# Reading the interface of a minibinder against a GIY-YIG domain

A lone tryptophan sits in a long loop of the target, a GIY-YIG domain-containing protein from Pseudomonadota. That loop, a nearby strand and a few helical residues form the site for a 74-residue minibinder. All structures and outcomes here are computed rather than measured, and may be mistaken.

Target sequence: MSFFQHVVYKITFPNGKIYVGMDIGNPGHSIRYFGSWDRDLVSRDFTREQLADFTLRKQILFESNDKAEIARMESHFIRELRSNEPAIGYNQTHRGQPIPEPKDQ

Starting binder: MKFRFYRTFDVTFSKSKEKALTIKEAAKKYVDAFIKSDGEIEDPEGFAKEVEKEFKRLIKDFGGPPSIIFKFFR

This is the structural model for those sequences.
């Protein structure tokens, strides 16, 4: 019922590189957004012909109603999959820093 | 931790005229495919407009007006 409210997802590009992102908060949100990777970095890796027949694979990695858990899990998967390393993915190199868990308030 | 295996899918942006869809048609098919794959969407038309906006954004990265094709996996 709520399994698509907030998600962490992985995009796989035709060259095998990946992007990890999250989508917070709307009905059907799990499939609407593909990510905000650096467009110049992606386009530099492909010829014009490759861009004219271009397949993105989207995979849902994690679902939660808890936004803080989603943010922690996005960072976790960026580190785990190494998508912030330029040879592996398109996430910014500073992404994937651990997010401290909130203390009981 | 929860994973939804059937939530893997491909979206292809292609200049093949055999598969041409308008962006609006592609957005509707995308939302319909999600609903058929066990999704729940309260406002399918509103969501389709958001998907259309996203596809318009993505198409700027790919060379020219594509047809958009979906393939869902288990």
């Amino acid at each position: 019922m709520s399994f698509f409210q907030h998600v962490v997802y992985k995009i796989t590009f035709p060259n095998g590189k990946i992007y990890v992102g999250m989508d917070i908060g709307n009905p059907g949100h799990s499939i609407r957004y593909f990510g905000s990777w650096d467009r110049d970095l992606v386009s530099r890796d492909f010829t014009r012909e490759q861009l004219a027949d271009f397949t993105l694979r989207k995979q849902i990695l994690f679902e939660s109603n808890d936004k803080a858990e989603i943010a922690r899990m996005e960072s976790h998967f960026i580190r785990e999959l190494r998508s912030n390393e330029p040879a592996i993915g398109y996430n910014q190199t500073h992404r994937g820093q651990p997010i401290p868990e909130p203390k009981d308030q | 931790m929860k994973f939804r295996f059937y939530r893997t899918f491909d979206v292809t942006f292609s200049k093949s005229k055999e598969k041409a869809l308008t962006i609006k048609e592609a957005a509707k098919k995308y939302v319909d495919a999600f609903i058929k794959s066990d999704g729940e969407i309260e406002d399918p038309e509103g969501f389709a407009k958001e998907v259309e906006k996203e596809f318009k954004r993505l198409i700027k990265d790919f060379g020219g007006p594509p047809s958009i094709i979906f393939k869902f996996f288990r």

At the start, the binder's first strand pairs with the target strand around F54 to K58, while its two helices face the loop. Every swap is in the binder. Each candidate is made from the best design so far and compared with it, and its swaps carry forward only if it ranks higher.

## Candidate 1

Q: What does F3L/S14T do?

A: The score is about level, so the start stays. Loop position 3 has no lasting target contact with either side chain. On the first strand, S14 only grazes target A52 and D53, whereas T14 hydrogen-bonds to D53, with no evident net benefit.

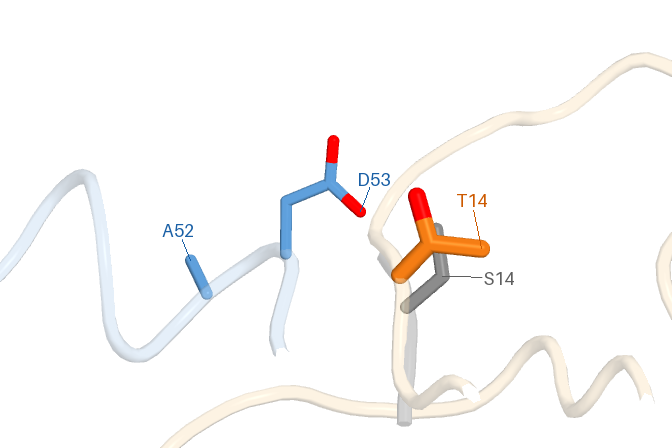
S14T beside target A52 and D53, with the old side chain gray, the new one orange and target residues blue. The close-ups each come from a single predicted structure, whose polar contacts are dashed; a bond that most other predictions lack is treated as absent in the text.

## Candidate 2

Q: How does F9G/E54D fare?

A: It is predicted to bind far worse. Binder F9 lay against target F34 and K58 and paired with the K58 backbone. E54, on the second helix, met target R32 and Y33 and hydrogen-bonded to the F34 backbone. The candidate cannot be placed reliably, so its contacts are unknown. Glycine may loosen the strand, and aspartate may be too short.

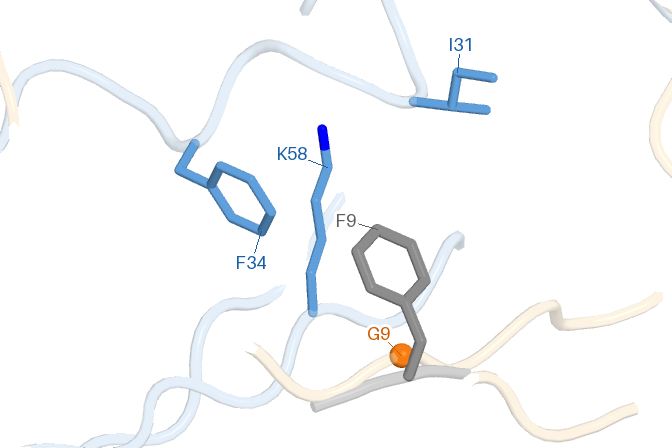
F9G with target I31, F34 and K58.

## Candidate 3

Q: What follows from Y6E/K15L?

A: The predicted effect is negative. Loop position 6 makes no stable contact either way. K15 rested on target A52 and bonded to its backbone; L15 does both with target F54 instead. The binder shifts, and its F9 changes backbone partner from target K58 to I60, suggesting that the strands pair in a less favorable alignment.

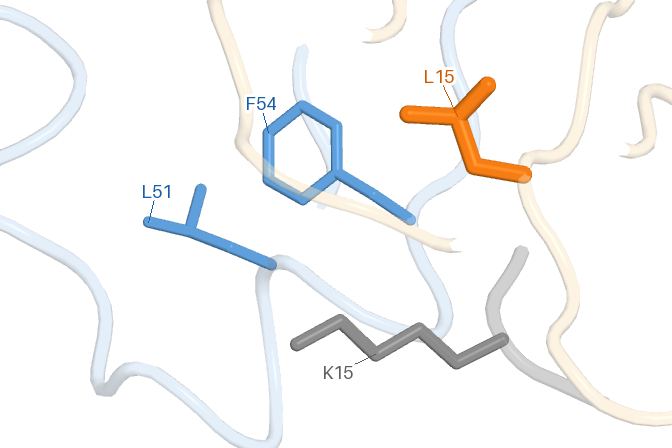
K15L near target L51 and F54, with the old binder overlaid on the new placement.

## Candidate 4

Q: How does T12L/D38Y compare?

A: It is inferior by the score. Strand residue T12 hydrogen-bonded to target T55; leucine touches target F54 and T55 but has no hydroxyl to offer. In a binder loop, D38 brushed target F3, and Y38 finds no lasting partner. The lost hydrogen bond is a plausible cost, though neither swap is tested alone.

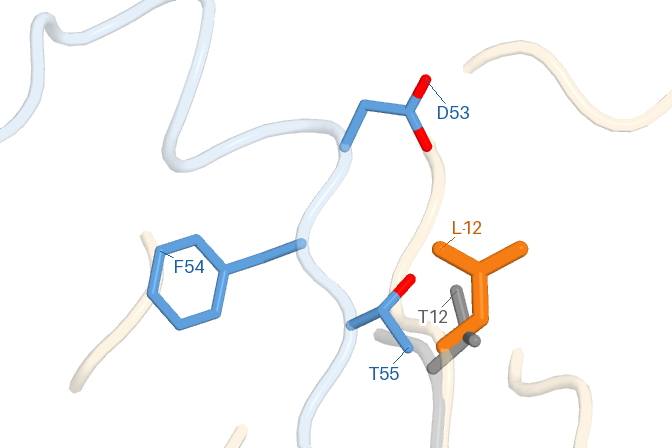
T12L with target D53, F54 and T55.

## Candidate 5

Q: What happens with R4Y/E54K?

A: Binding is predicted to be worse. Y4 reaches target F62 from a loop where R4 had no steady partner. K54 keeps only target Y33, losing R32 and the bond to the F34 backbone, and binder R57 lets go of the target G35 backbone. A positive charge probably fits poorly between target R32 and binder R57.

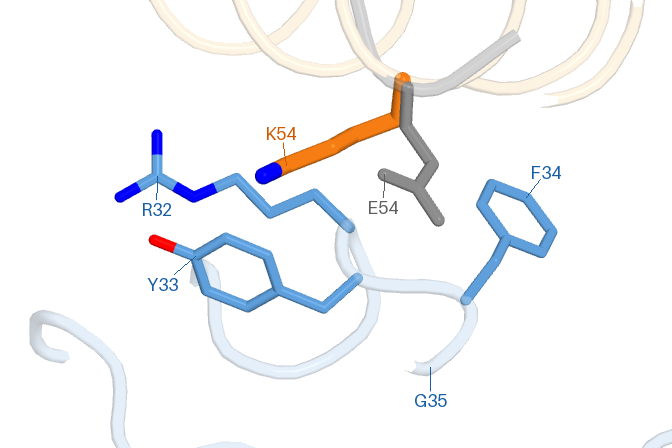
E54K with target R32, Y33, F34 and G35.

## Candidate 6

Q: Where does E40Q/F62L rank?

A: It is far superior by the score and becomes the best design so far. On the second helix, F62 lay against target L51 and F54; L62 keeps both and adds W37. The smaller, branched side chain may fit this hydrophobic patch more closely. Loop position 40 trades a faint touch on target M1 for faint ones on P27 and G28, and binder F47 moves from target G28 to H29. Credit cannot be divided between the swaps.

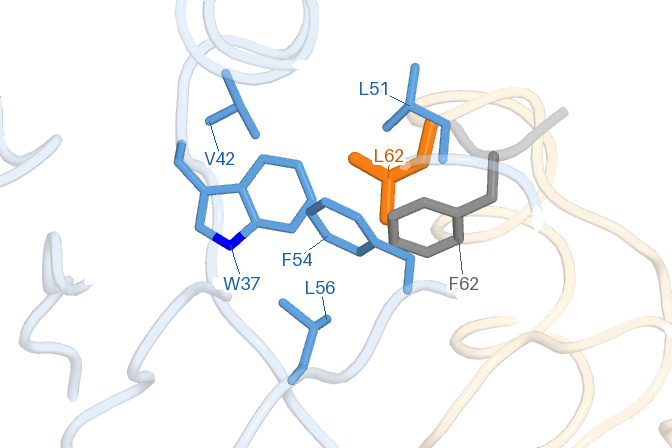
F62L among target W37, V42, L51, F54 and L56.

## Candidate 7

Q: What is the effect of R7N/F47E?

A: The predicted effect is positive, and both swaps carry forward. On the second helix, F47 leaned on target H29, I31 and R32. E47 touches S30, I31 and R32, hydrogen-bonds to the I31 and R32 backbones and forms a salt bridge with R32. That plausibly outweighs the losses on the first strand, where N7 gives up R7's backbone bond to target I60 and salt bridge with E63.

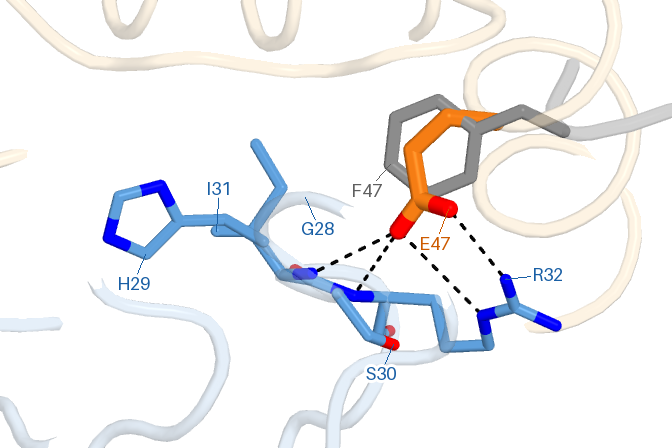
F47E along the target loop from G28 to R32.

## Candidate 8

Q: How does M1N/F55M perform?

A: This candidate is predicted to bind worse. Position 1 has no lasting contact before or after. On the second helix, M55 touches target F34 as F55 did, but the binder shifts and its Y30 loses target F34 and K58. A rigid ring may support this arrangement better than flexible methionine.

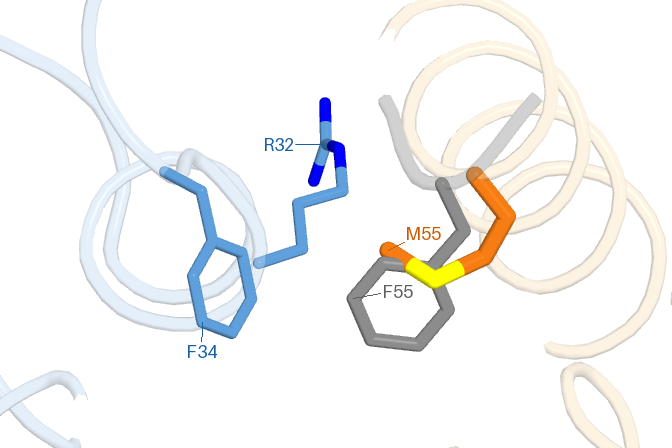
F55M with target R32 and F34.

## Candidate 9

Q: What comes of F13L/R57V?

A: The predicted effect is strongly negative. Strand residue 13 keeps its backbone bond to target F54. On the second helix, R57 hydrogen-bonded to the target G35 backbone, which short, nonpolar valine cannot do, and the binder shifts. That loss is a likely contributor, though the smaller side chain at 13 may also matter.

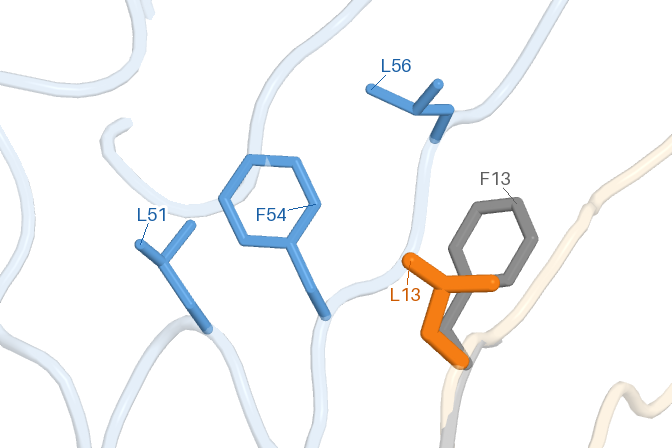
F13L with target L51, F54 and L56.

## Candidate 10

Q: How does R4V/D10S rank?

A: By the score, it is inferior. Where R4 only skimmed the target, V4 gains a backbone bond to target L61 and touches E63. Strand residue D10 lay against target T55 and R57 and formed a salt bridge with R57, while S10 hardly reaches either. Losing the charge pair probably costs more than the loop gains.

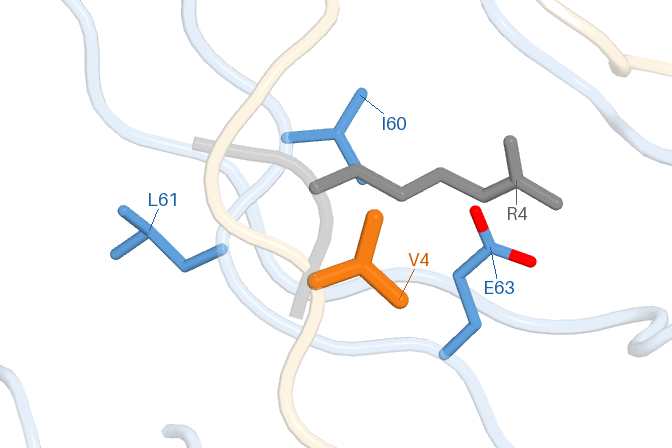
R4V with target I60, L61 and E63.

## Candidate 11

Q: What does T12E/E54Q bring?

A: Predicted binding is much worse. E12 still touches target T55 but loses threonine's hydrogen bond. Q54 retains only target Y33, giving up R32, F34 and the F34 backbone bond. Glutamine is about the size of glutamate, which suggests that charge matters here, although the swap at 12 clouds the comparison.

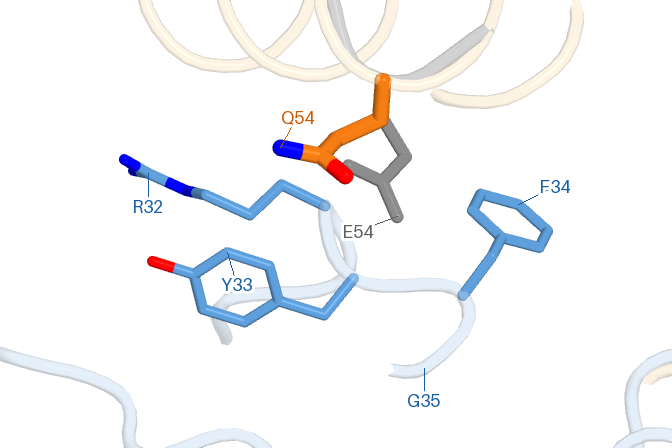
E54Q with target R32, Y33, F34 and G35.

## Candidate 12

Q: What about M1Q/S14T?

A: It is superior by the score and takes over as the best design so far. Position 1 still has no stable contact. In this background S14 hydrogen-bonded to target D53, while T14 only grazes A52 and D53. Binder E47 gains a hydrogen bond to target S30, but contacts at the swapped positions do not explain the result, and S14T brought no gain when paired with F3L.

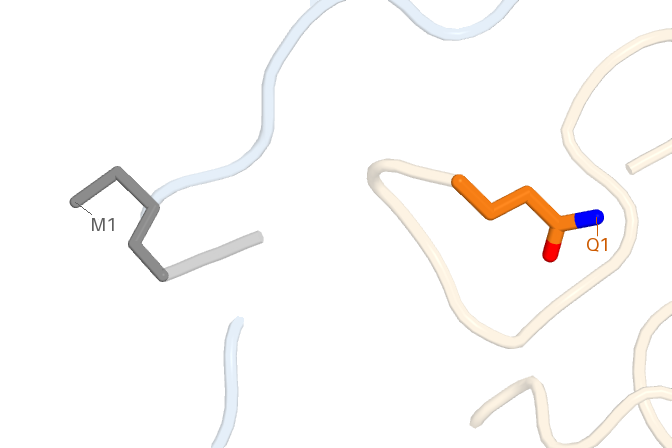
M1Q, with the old binder overlaid on the new placement and no target residue close enough to draw.

## Candidate 13

Q: How does T8H/E54Y turn out?

A: It is far inferior by the score. On the first strand, H8 keeps T8's contact with target R57 and adds Q59. Y54 preserves the contacts with target Y33 and F34, including the backbone bond, and also bonds to the G35 backbone. Yet binder F5 and Q40 both lose target H29. Tyrosine's bulk or missing charge may unsettle the loop; the F34 bond alone does not ensure a good result.

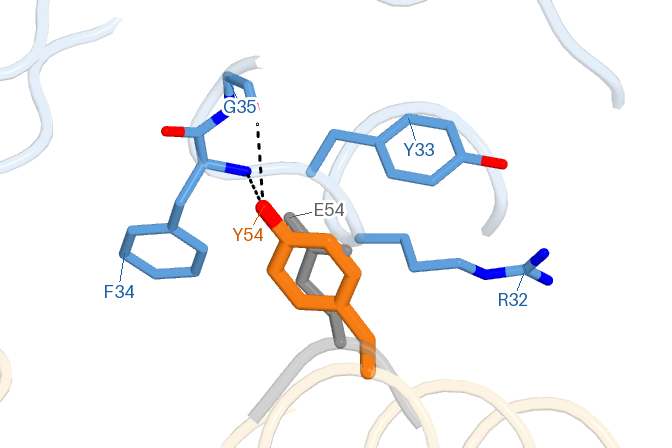
E54Y with target R32, Y33, F34 and G35.

## Candidate 14

Q: What does L58I/P65A change?

A: The predicted effect is roughly neutral, and neither swap is kept. On the second helix, I58 meets target F34, W37 and L56 just as leucine did, so this patch seems to accept either shape. In the following loop, A65 has only a faint version of P65's contact with target A52.

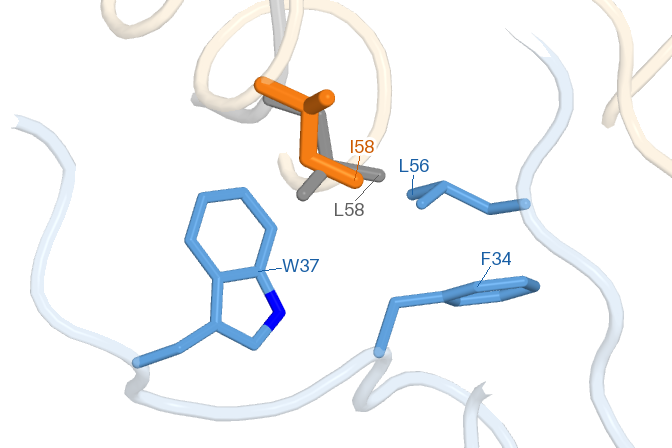
L58I with target F34, W37 and L56.

## Candidate 15

Q: How does T14S/R57K do?

A: It is predicted to bind far worse. S14 sits against target D53, where threonine hardly touched. K57 keeps the positive charge but loses the hydrogen bond to the target G35 backbone. Since serine at 14 served in earlier leading designs, lysine is the likelier cause, perhaps because it lacks arginine's reach and broad hydrogen-bonding tip.

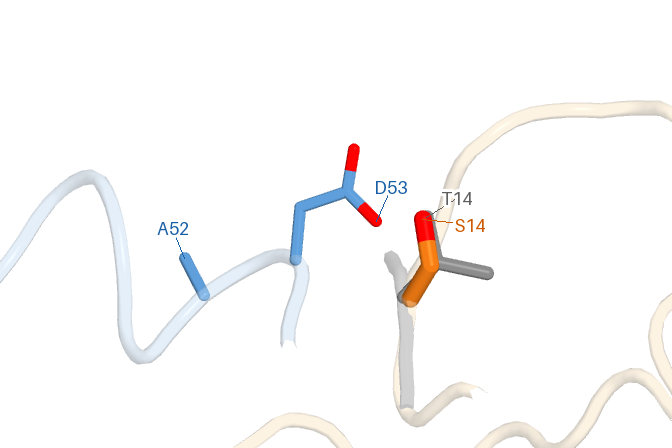
T14S with target A52 and D53.

## Candidate 16

Q: What results from E54W/R57N?

A: A large negative effect is predicted. W54 still touches target F34, but leaves Y33 and bonds to the backbone of I31 instead of F34. N57 has no lasting contact, so the bond to target G35 goes too, and the binder shifts. These neighbors on the helix probably hold the target loop together.

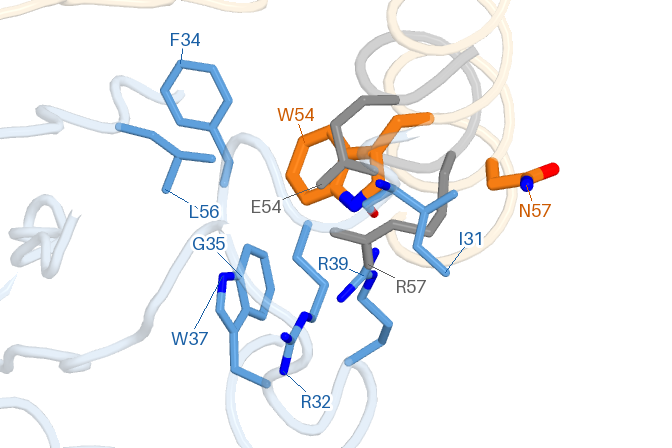
E54W/R57N with target residues including I31, F34, G35 and W37.

## Candidate 17

Q: Where does E47F/I59M land?

A: The score marks it as far inferior. Helix position 59 has no stable target contact either way. F47 rests on target H29, I31 and R32, but forfeits the hydrogen bonds to S30, I31 and R32 and the R32 salt bridge. Together with candidate 7, this suggests that the loop prefers a carboxylate to a ring here.

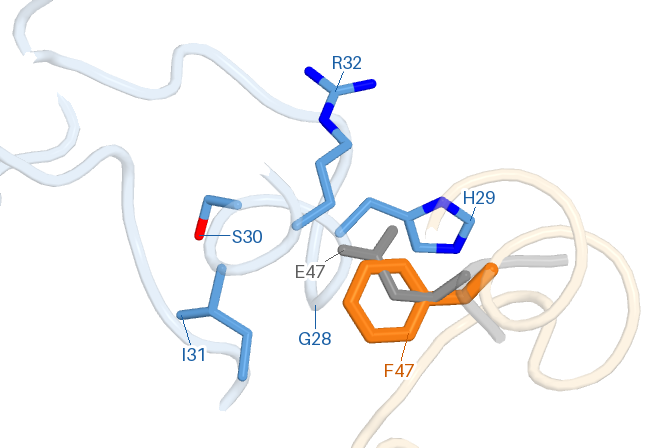
E47F along the target loop from G28 to R32.

## Candidate 18

Q: How does F13L/E54I compare?

A: Binding is predicted to be much worse. L13 again keeps the backbone bond to target F54. I54 touches target Y33 and F34, but its side chain cannot hydrogen-bond, and the bonds from binder R57 to target G35 and binder E47 to target S30 also vanish. E54 may help organize this polar network, though F13L could share the cost.

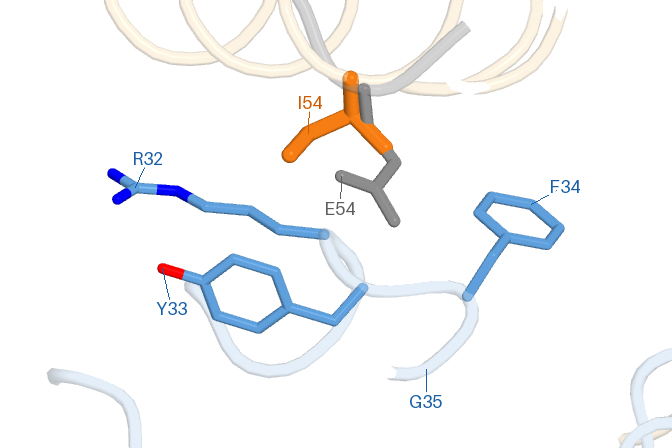
E54I with target R32, Y33, F34 and G35.

## The final design

Candidate 12 is the overall best, carrying M1Q/R7N/S14T/E40Q/F47E/F62L. It is predicted to bind far better than the start, and its modelled interface is confident.

Final binder: QKFRFYNTFDVTFTKSKEKALTIKEAAKKYVDAFIKSDGQIEDPEGEAKEVEKEFKRLIKDLGGPPSIIFKFFR

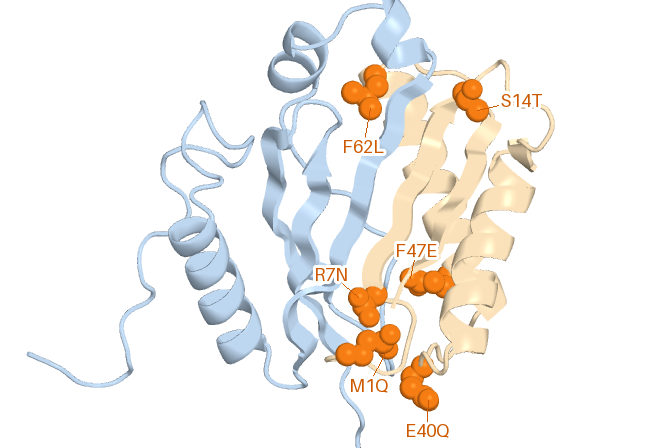
The final complex, with the target pale blue, the binder pale orange and side chains that differ from the start as orange spheres.

## What this target wants

The predictions favor a binder strand whose positions 7, 9, 11 and 13 pair with the backbones of target I60, K58, L56 and F54. Alongside these, they favor aspartate at 10 for target R57 and threonine at 12 for target T55.

Against the target loop, they favor glutamate at 47 for S30, I31 and R32, glutamate at 54 for the F34 backbone, and arginine at 57 for the G35 backbone. Binder E50 adds a salt bridge with target R32, though it is never varied. Around target F34, W37, L51, F54 and L56, hydrophobic side chains are preferred: phenylalanine at 55, leucine or isoleucine at 58, and leucine at 62.

The predictions argue against replacing binder E54 or R57, even with close relatives, and against a ring at 47, glycine at 9, leucine at 13 or loss of the polar partners of target T55 and R57. Because every candidate pairs two swaps, these preferences for single positions remain inferences.